The target was an IrrE N-terminal-like domain-containing protein from Eubacteriales.

Target sequence: MNIPEIVRIGGVKYEVRYEEGLNNGTSLAYGHIDYDKTMIRLAPGLQSKQGECKTLLHEILHGVSKHFDLEIENDENTIDALARGLYMVIVDNPEMFGVVPQL

Starting nanobody, numbered sequentially along the chain: QVQLVESGGGLVQAGGSLRLSCTASGRISDIRVFAWFRQAPGKEREFLATVTWGNGKTYYMDSVKGRFTISRDKGKNTVYLQMDSLKPEDTAVYYCTALSEDYPYKNYWGQGTQVTVSS

Predicted structure:
């Protein structure tokens, strides 16, 4: 539901696409950010919508961390914990983030 | 926690076939996808194929498409890799891996099984 086609990070447009058999070359992955191609890839059909949202936040935090040259960009455990934590804050406070169930 | 155990490796002549097995135990109810990777001596690990645990959907890299078949048997908590028309360049340690939704960036890995294809 809240998976956009484009995410802007630090003025850069990242295309969001689904890719079968998604991996990072050496490990299986649910998500991947490609800085050279400005693309975020998600694995289709493997996660719930909530899981896909958490995965997207994980990749966005990589993008944010790279934009500001933060060392946590290389720390998957920290990035994943922040993504899962932020997801909970967003879904528990939808009015703050502009997420309104309209229709 | 999930444990993965590969078996079925060995020595085979070029043109031959092998079937690898990967048996999962532990908290496998949350596993969403299994994959096979391989690593030849002096090379990086190479992704080969995936199978979605729930519906059996498969995906293959072009290098093995048509020669390798990934499948699963949910009743036995086992994933298979049928390897046909084997070539010497298929010589590698083959690894089974799994990814669960509880830890979306934590791969579980088996210890690997050696496949040697002689000319």

All structures and binding outcomes here were computed, and none rests on a measured affinity.

Step 1 made three changes in the binder's CDR3, L99I, Y105W and N107R, and predicted binding was greatly reduced. Leu99 had lain against the target's Leu28, Ala29 and Tyr30, Tyr105 against its Asp80, and Asn107 had hydrogen-bonded to its Leu28 backbone. The variant could not be placed reliably, and no single change could be blamed.

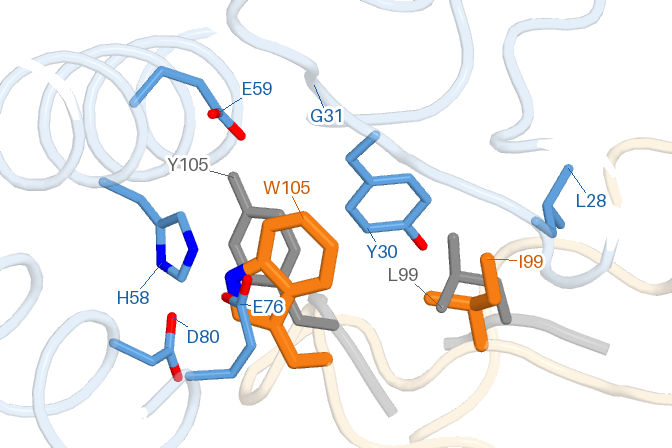
Y105W and L99I near target Leu28, Tyr30, His58 and Asp80, with old side chains gray, new ones orange and target residues blue. In every panel, a dashed line is a polar contact in that particular model; the text counts only contacts that most of the models share.

Step 2 combined K57I in CDR2 with L99W and S100N in CDR3. The variant was far less likely to bind, by the model. Isoleucine could not keep Lys57's salt bridge to target Glu20, and tryptophan may have crowded the site of Leu99, while Ser100 had only grazed target Tyr30. With no trustworthy structure, these explanations stayed conjectural.

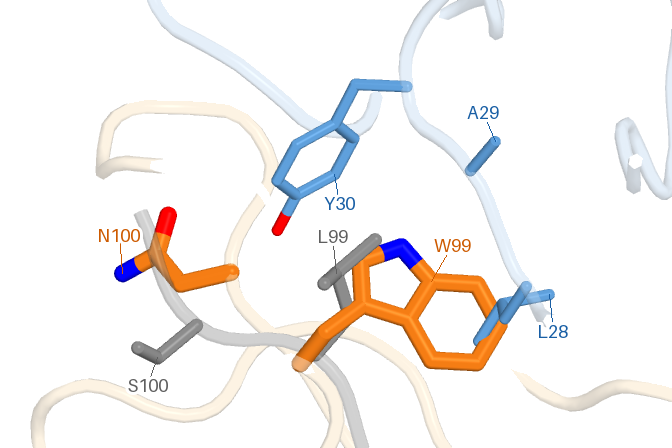
L99W and S100N laid onto the earlier design's pose, beside target Leu28, Ala29 and Tyr30.

Step 3 tried Y59A in CDR2, and predicted binding was weaker. The tyrosine had covered target Glu20 and Gly21, whereas alanine reached only Glu20. Binder Thr50 moved against Gly21, but Phe47 left it. Glycine exposes its backbone, so a broad ring was probably the better cover for this patch.

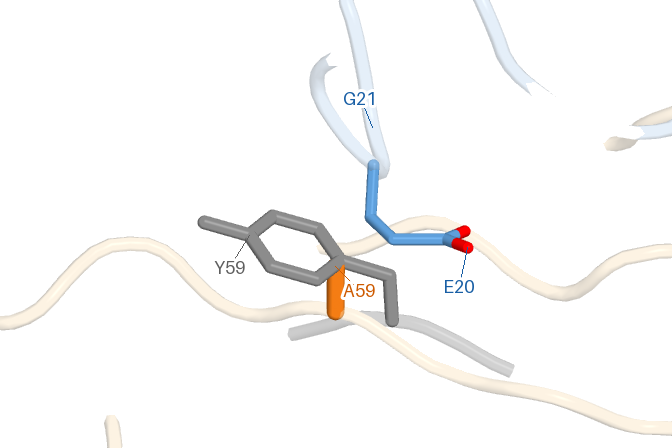
Y59A beside target Glu20 and Gly21.

With N107Q in CDR3, step 4 reduced predicted binding. Glutamine kept the hydrogen bond to the target's Leu28 backbone and also touched Ser27. However, binder Leu99, Pro104 and Tyr105 lost their packing on target Ala29, Tyr30 and Asp80, respectively. Other contacts formed, but the longer side chain may have unsettled the loop.

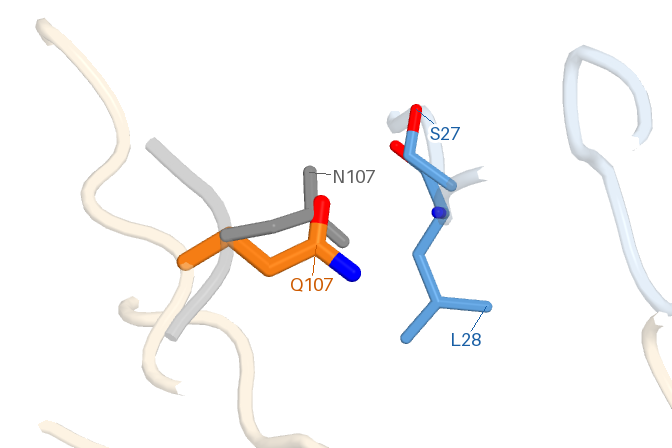
N107Q beside target Ser27 and Leu28.

Step 5 joined R32W in CDR1 to L99S and N107Q, giving much weaker predicted binding and an uncertain binding mode. Arg32 had rested on target Leu46. Serine offered little to replace Leu99's nonpolar contact with target Leu28 to Tyr30, a plausible cost on top of the one already seen for Gln107.

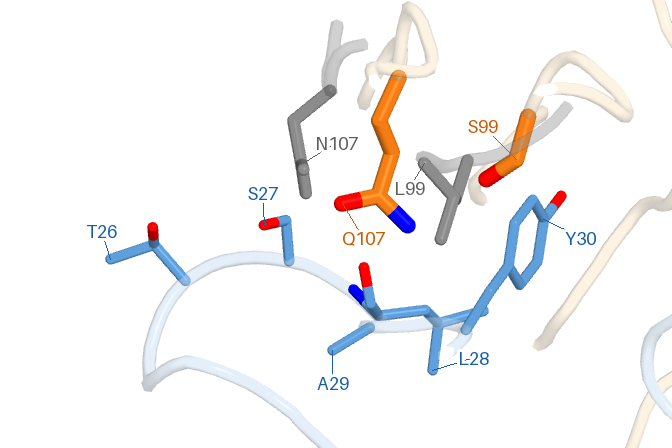
N107Q and L99S beside target Thr26 through Tyr30.

In step 6, R32G, K57H and P104M, one in each CDR, sharply reduced predicted binding. They removed the side chain lying on target Leu46, the lysine paired with Glu20 and the proline against Tyr30. Glycine and the loss of proline could also have loosened the loops, but the model found no dependable arrangement to inspect.

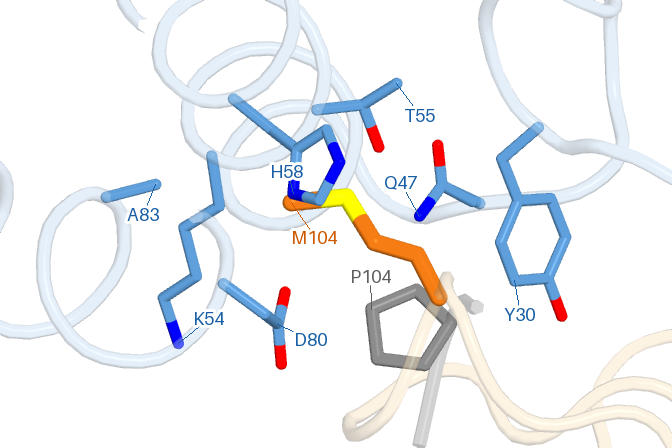
P104M among target Tyr30, Gln47, Lys54, Thr55, His58 and Asp80.

Step 7 brought together R32Y, S100N and Y105L. Predicted binding was far weaker, again without a credible complex. A rigid ring replaced the flexible arginine beside target Leu46, a larger amide sat near Tyr30, and a purely nonpolar side chain replaced the tyrosine beside Asp80. Their effects could not be separated, and the starting nanobody remained the running best.

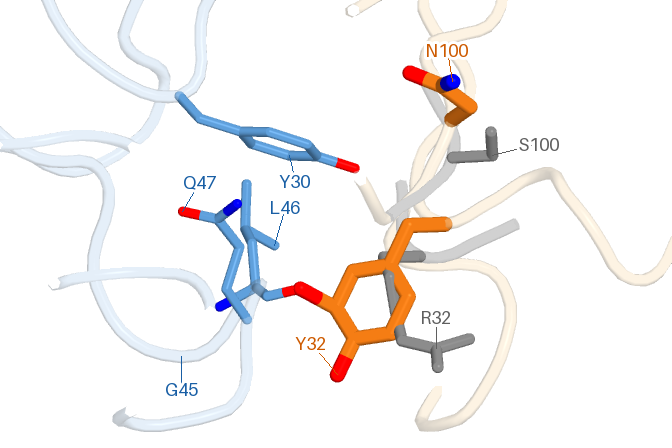
R32Y and S100N near target Tyr30, Leu46 and Gln47.

Step 8 made the change L99M, which improved predicted binding and became the running best. Methionine packed on the same target stretch, Leu28 to Tyr30, although the backbone hydrogen bond to Tyr30 disappeared. A differently shaped nonpolar side chain may have fitted more comfortably, but the contacts alone did not explain the gain.

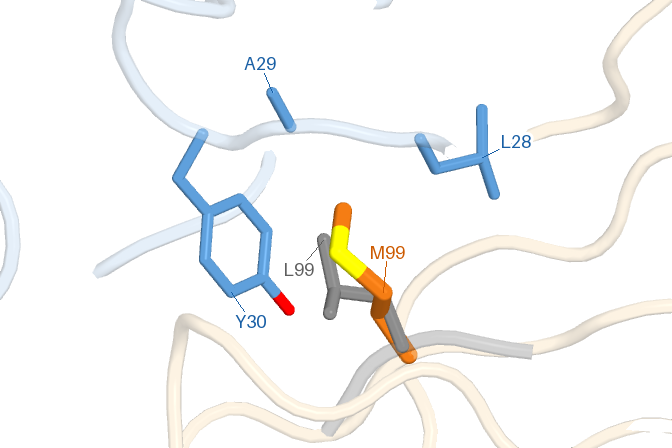
L99M against target Leu28, Ala29 and Tyr30.

Step 9 added R32K to the Met99 design, leaving predicted binding essentially unchanged. In this background Arg32 only brushed target Tyr30 and Leu46, and lysine did the same. One long, positive side chain apparently served as well as another, and arginine was retained.

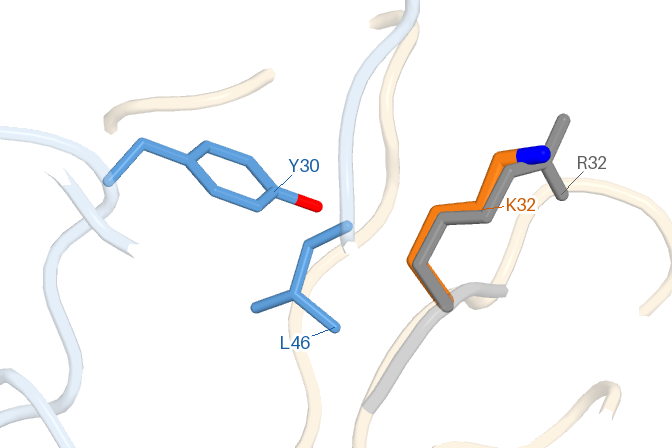
R32K near target Tyr30 and Leu46.

After Y105A in step 10, the binder was less likely to bind, by the model. In the running best, Tyr105 packed on target His58 and Asp80 and hydrogen-bonded to Glu59 and the Thr55 backbone. Alanine touched only Tyr30. The ring and its hydroxyl had evidently been useful in this arrangement, and binder Tyr103's new contact with target Lys54 did not seem to compensate.

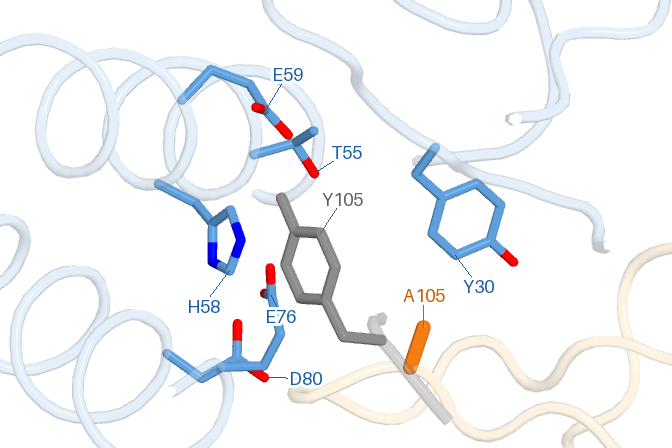
Y105A with target Tyr30, Thr55, His58, Glu59 and Asp80.

Step 11 introduced F34D in CDR1 and weakened predicted binding. Phe34 had made only marginal contact with target Leu28, and aspartate made no lasting contact. So small a difference explained little. This position usually faces a nanobody's core, where a charge could have disturbed the support for the loops.

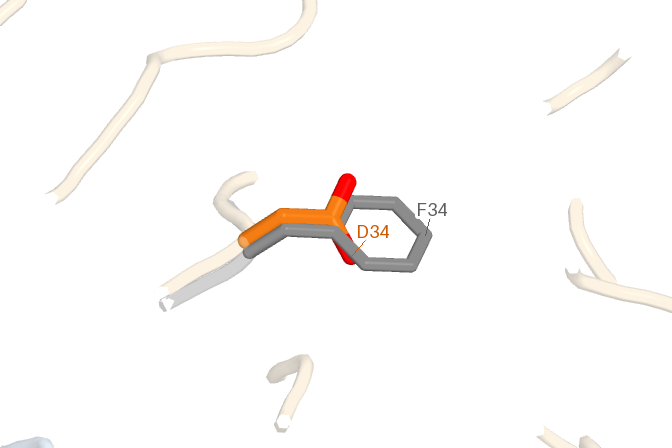
F34D, with no target residue close enough to be drawn.

Step 12 tested F34L, T52V in CDR2, and Y105W, and predicted binding was reduced. Leu34 had no stable target contact, while Val52 packed on target Leu46 as threonine had. Trp105 lay on target Ala29, Tyr30 and Thr55 without tyrosine's hydrogen bonds, leaving His58 and Asp80 to binder Tyr103. Those lost bonds were one possible cause, though the changes were not separated.

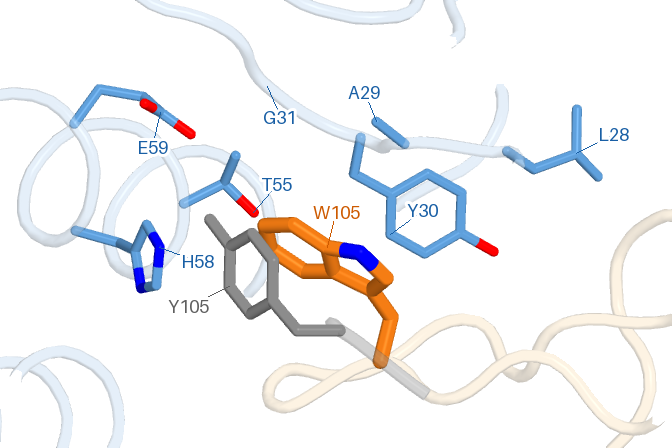
Y105W among target Ala29, Tyr30, Thr55, His58 and Glu59.

The changes in step 13 were R32K, K57R and, in CDR3, E101D. Together they weakened predicted binding. Lys32 stayed peripheral, and Arg57 kept the salt bridge to target Glu20 while adding a hydrogen bond to the Pro44 backbone. The shorter Asp101 lost glutamate's bond to target Ser48, bonding through its backbone to Tyr30 instead, and binder Tyr105 stopped packing on His58 and Asp80. This rearrangement of CDR3 may have outweighed the added bond.

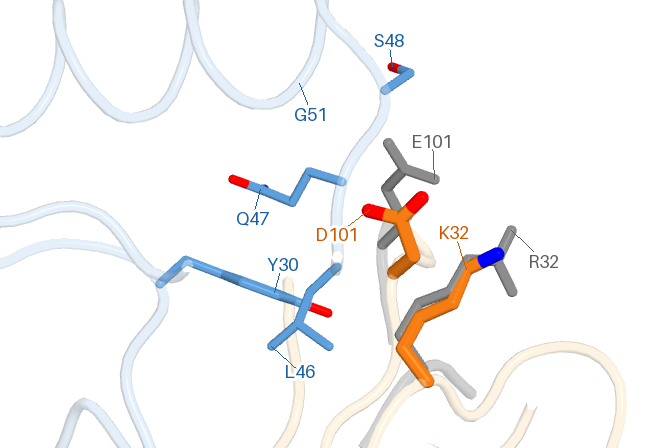
E101D and R32K near target Tyr30, Leu46, Gln47 and Ser48.

Step 14 reversed a charge with R32E, and the model rated binding less likely. Glutamate hydrogen-bonded to target Tyr30 and packed on Leu46, both of which arginine had only skimmed. Meanwhile binder Glu101 traded its bond to target Ser48 for a backbone bond to Tyr30. Since lysine had been tolerated, a positive charge may have suited this position near the binder's acidic CDR3.

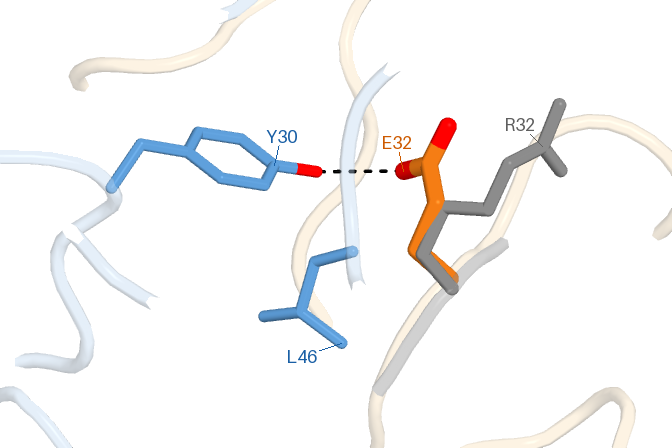
R32E beside target Tyr30 and Leu46.

Step 15 combined V33A in CDR1 with K57R and M99I. Predicted binding was stronger, and all three were carried into the running best. Ala33 kept valine's contact with target Leu46 but gave up Leu28. Arg57 paired with target Glu20 and bonded to the Pro44 backbone, while Ile99 still covered Leu28 to Tyr30. Framework Phe37 gained contacts with target Asn23 and Gly25, suggesting that the binder had settled differently. No one change could be credited, but isoleucine, also present in step 1, was clearly tolerable here.

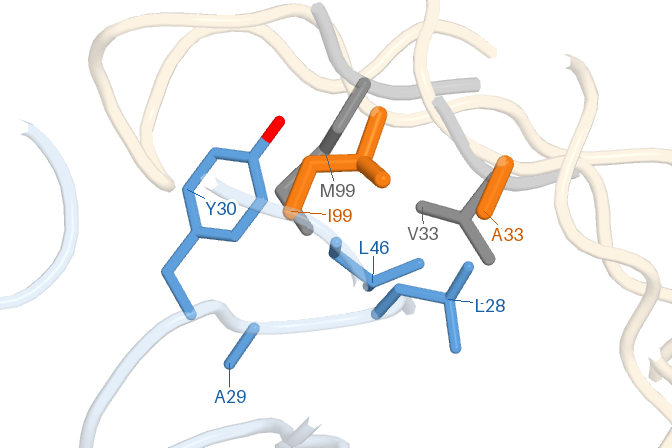
M99I and V33A against target Leu28, Ala29, Tyr30 and Leu46.

In step 16, R32H, R57P and S100A greatly reduced predicted binding. His32 kept the hydrogen bond that Arg32 now made to the target's Leu46 backbone and added contacts with Tyr30 and Gln47. Ala100 preserved serine's backbone bond to Tyr30. Pro57, however, lost both Glu20 and Pro44 and could have distorted CDR2, making it the likeliest cause, though it was not tested alone.

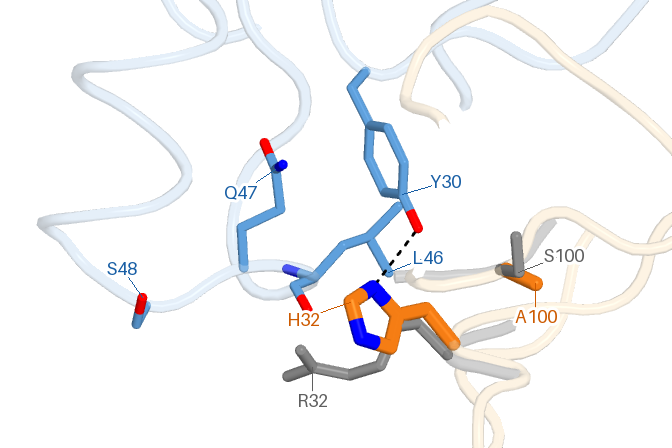
R32H and S100A near target Tyr30, Leu46, Gln47 and Ser48.

Step 17 returned to Y105A, which improved predicted binding and joined the running best. Unlike in step 10, Tyr105 had no persistent target contact to lose. Alanine packed on target Tyr30, and binder Asp102 gained hydrogen bonds to Gln47 and Ser48, although Ser100 lost its bond to Tyr30. Removing an idle ring probably let CDR3 settle closer. The same change had thus given opposite outcomes in two backgrounds.

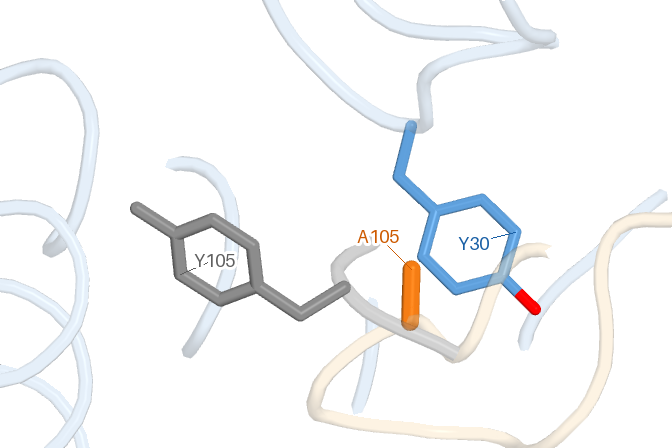
Y105A beside target Tyr30, with the old binder laid onto the new pose.

Step 18 restored lysine with R57K, and predicted binding stayed about the same. Both side chains formed the salt bridge to target Glu20, suggesting that the charge mattered more than which residue supplied it. The running best kept arginine.

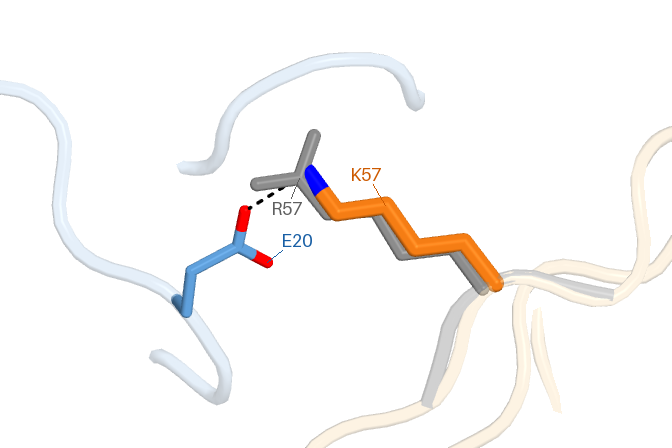
R57K beside target Glu20.

Step 19 added a hydroxyl with A105S, and predicted binding was weaker. Serine still packed on target Tyr30 but gained no hydrogen bond. Binder Asp102 lost its hold on target Gln47, and Arg32 its bond to the Leu46 backbone, while Ser100 rejoined Tyr30. Alanine's plain methyl group probably suited the aromatic surface better.

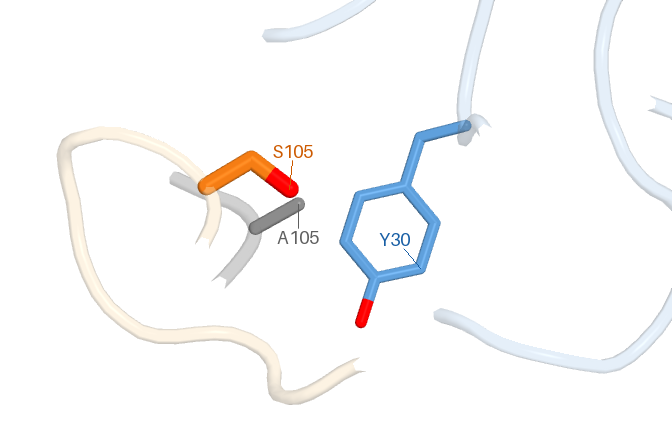
A105S beside target Tyr30.

The best design overall was that of step 17, which differed from the start by V33A, K57R, L99I and Y105A. Its predicted binding was far stronger than the starting nanobody's, and its interface was modelled with confidence.

Final sequence: QVQLVESGGGLVQAGGSLRLSCTASGRISDIRAFAWFRQAPGKEREFLATVTWGNGRTYYMDSVKGRFTISRDKGKNTVYLQMDSLKPEDTAVYYCTAISEDYPAKNYWGQGTQVTVSS

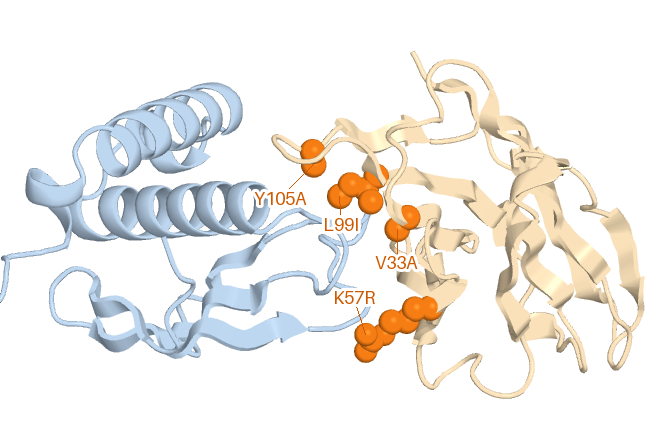
The final complex, with the target pale blue, the binder pale orange and side chains that differ from the start as orange spheres.

For this target, the predictions favored a binder that covered the loop from Glu20 to Tyr30. Target Glu20 suited a positive side chain at binder position 57, either lysine or arginine, with a tyrosine at 59 extending over Gly21. Target Leu28 to Tyr30 suited a medium-sized nonpolar residue at 99, such as methionine or isoleucine. Framework Phe37, Phe47 and Trp109 supplied aromatic cover along this loop, though they were never varied.

Target Leu46 was held by binder Arg32, Ala33 and Thr52, with a positive residue preferred to glutamate at 32. In the final model, binder Asp102 hydrogen-bonded to target Gln47, Ser48 and Gly51, and Tyr103 to His58 and Asp80, although neither was tested by substitution. Position 105 depended on context: tyrosine was favored while it reached the target's helices, and alanine against Tyr30 once it no longer did.

The predictions argued against aspartate at binder position 34, glutamate at 32, alanine at 59, glutamine at 107 and serine in place of Ala105. Losing the charge at 57, or putting tryptophan or serine at 99, accompanied large predicted losses, but only alongside other changes. Added contacts did not by themselves mean stronger predicted binding, and the placement of CDR3 as a whole seemed to matter more.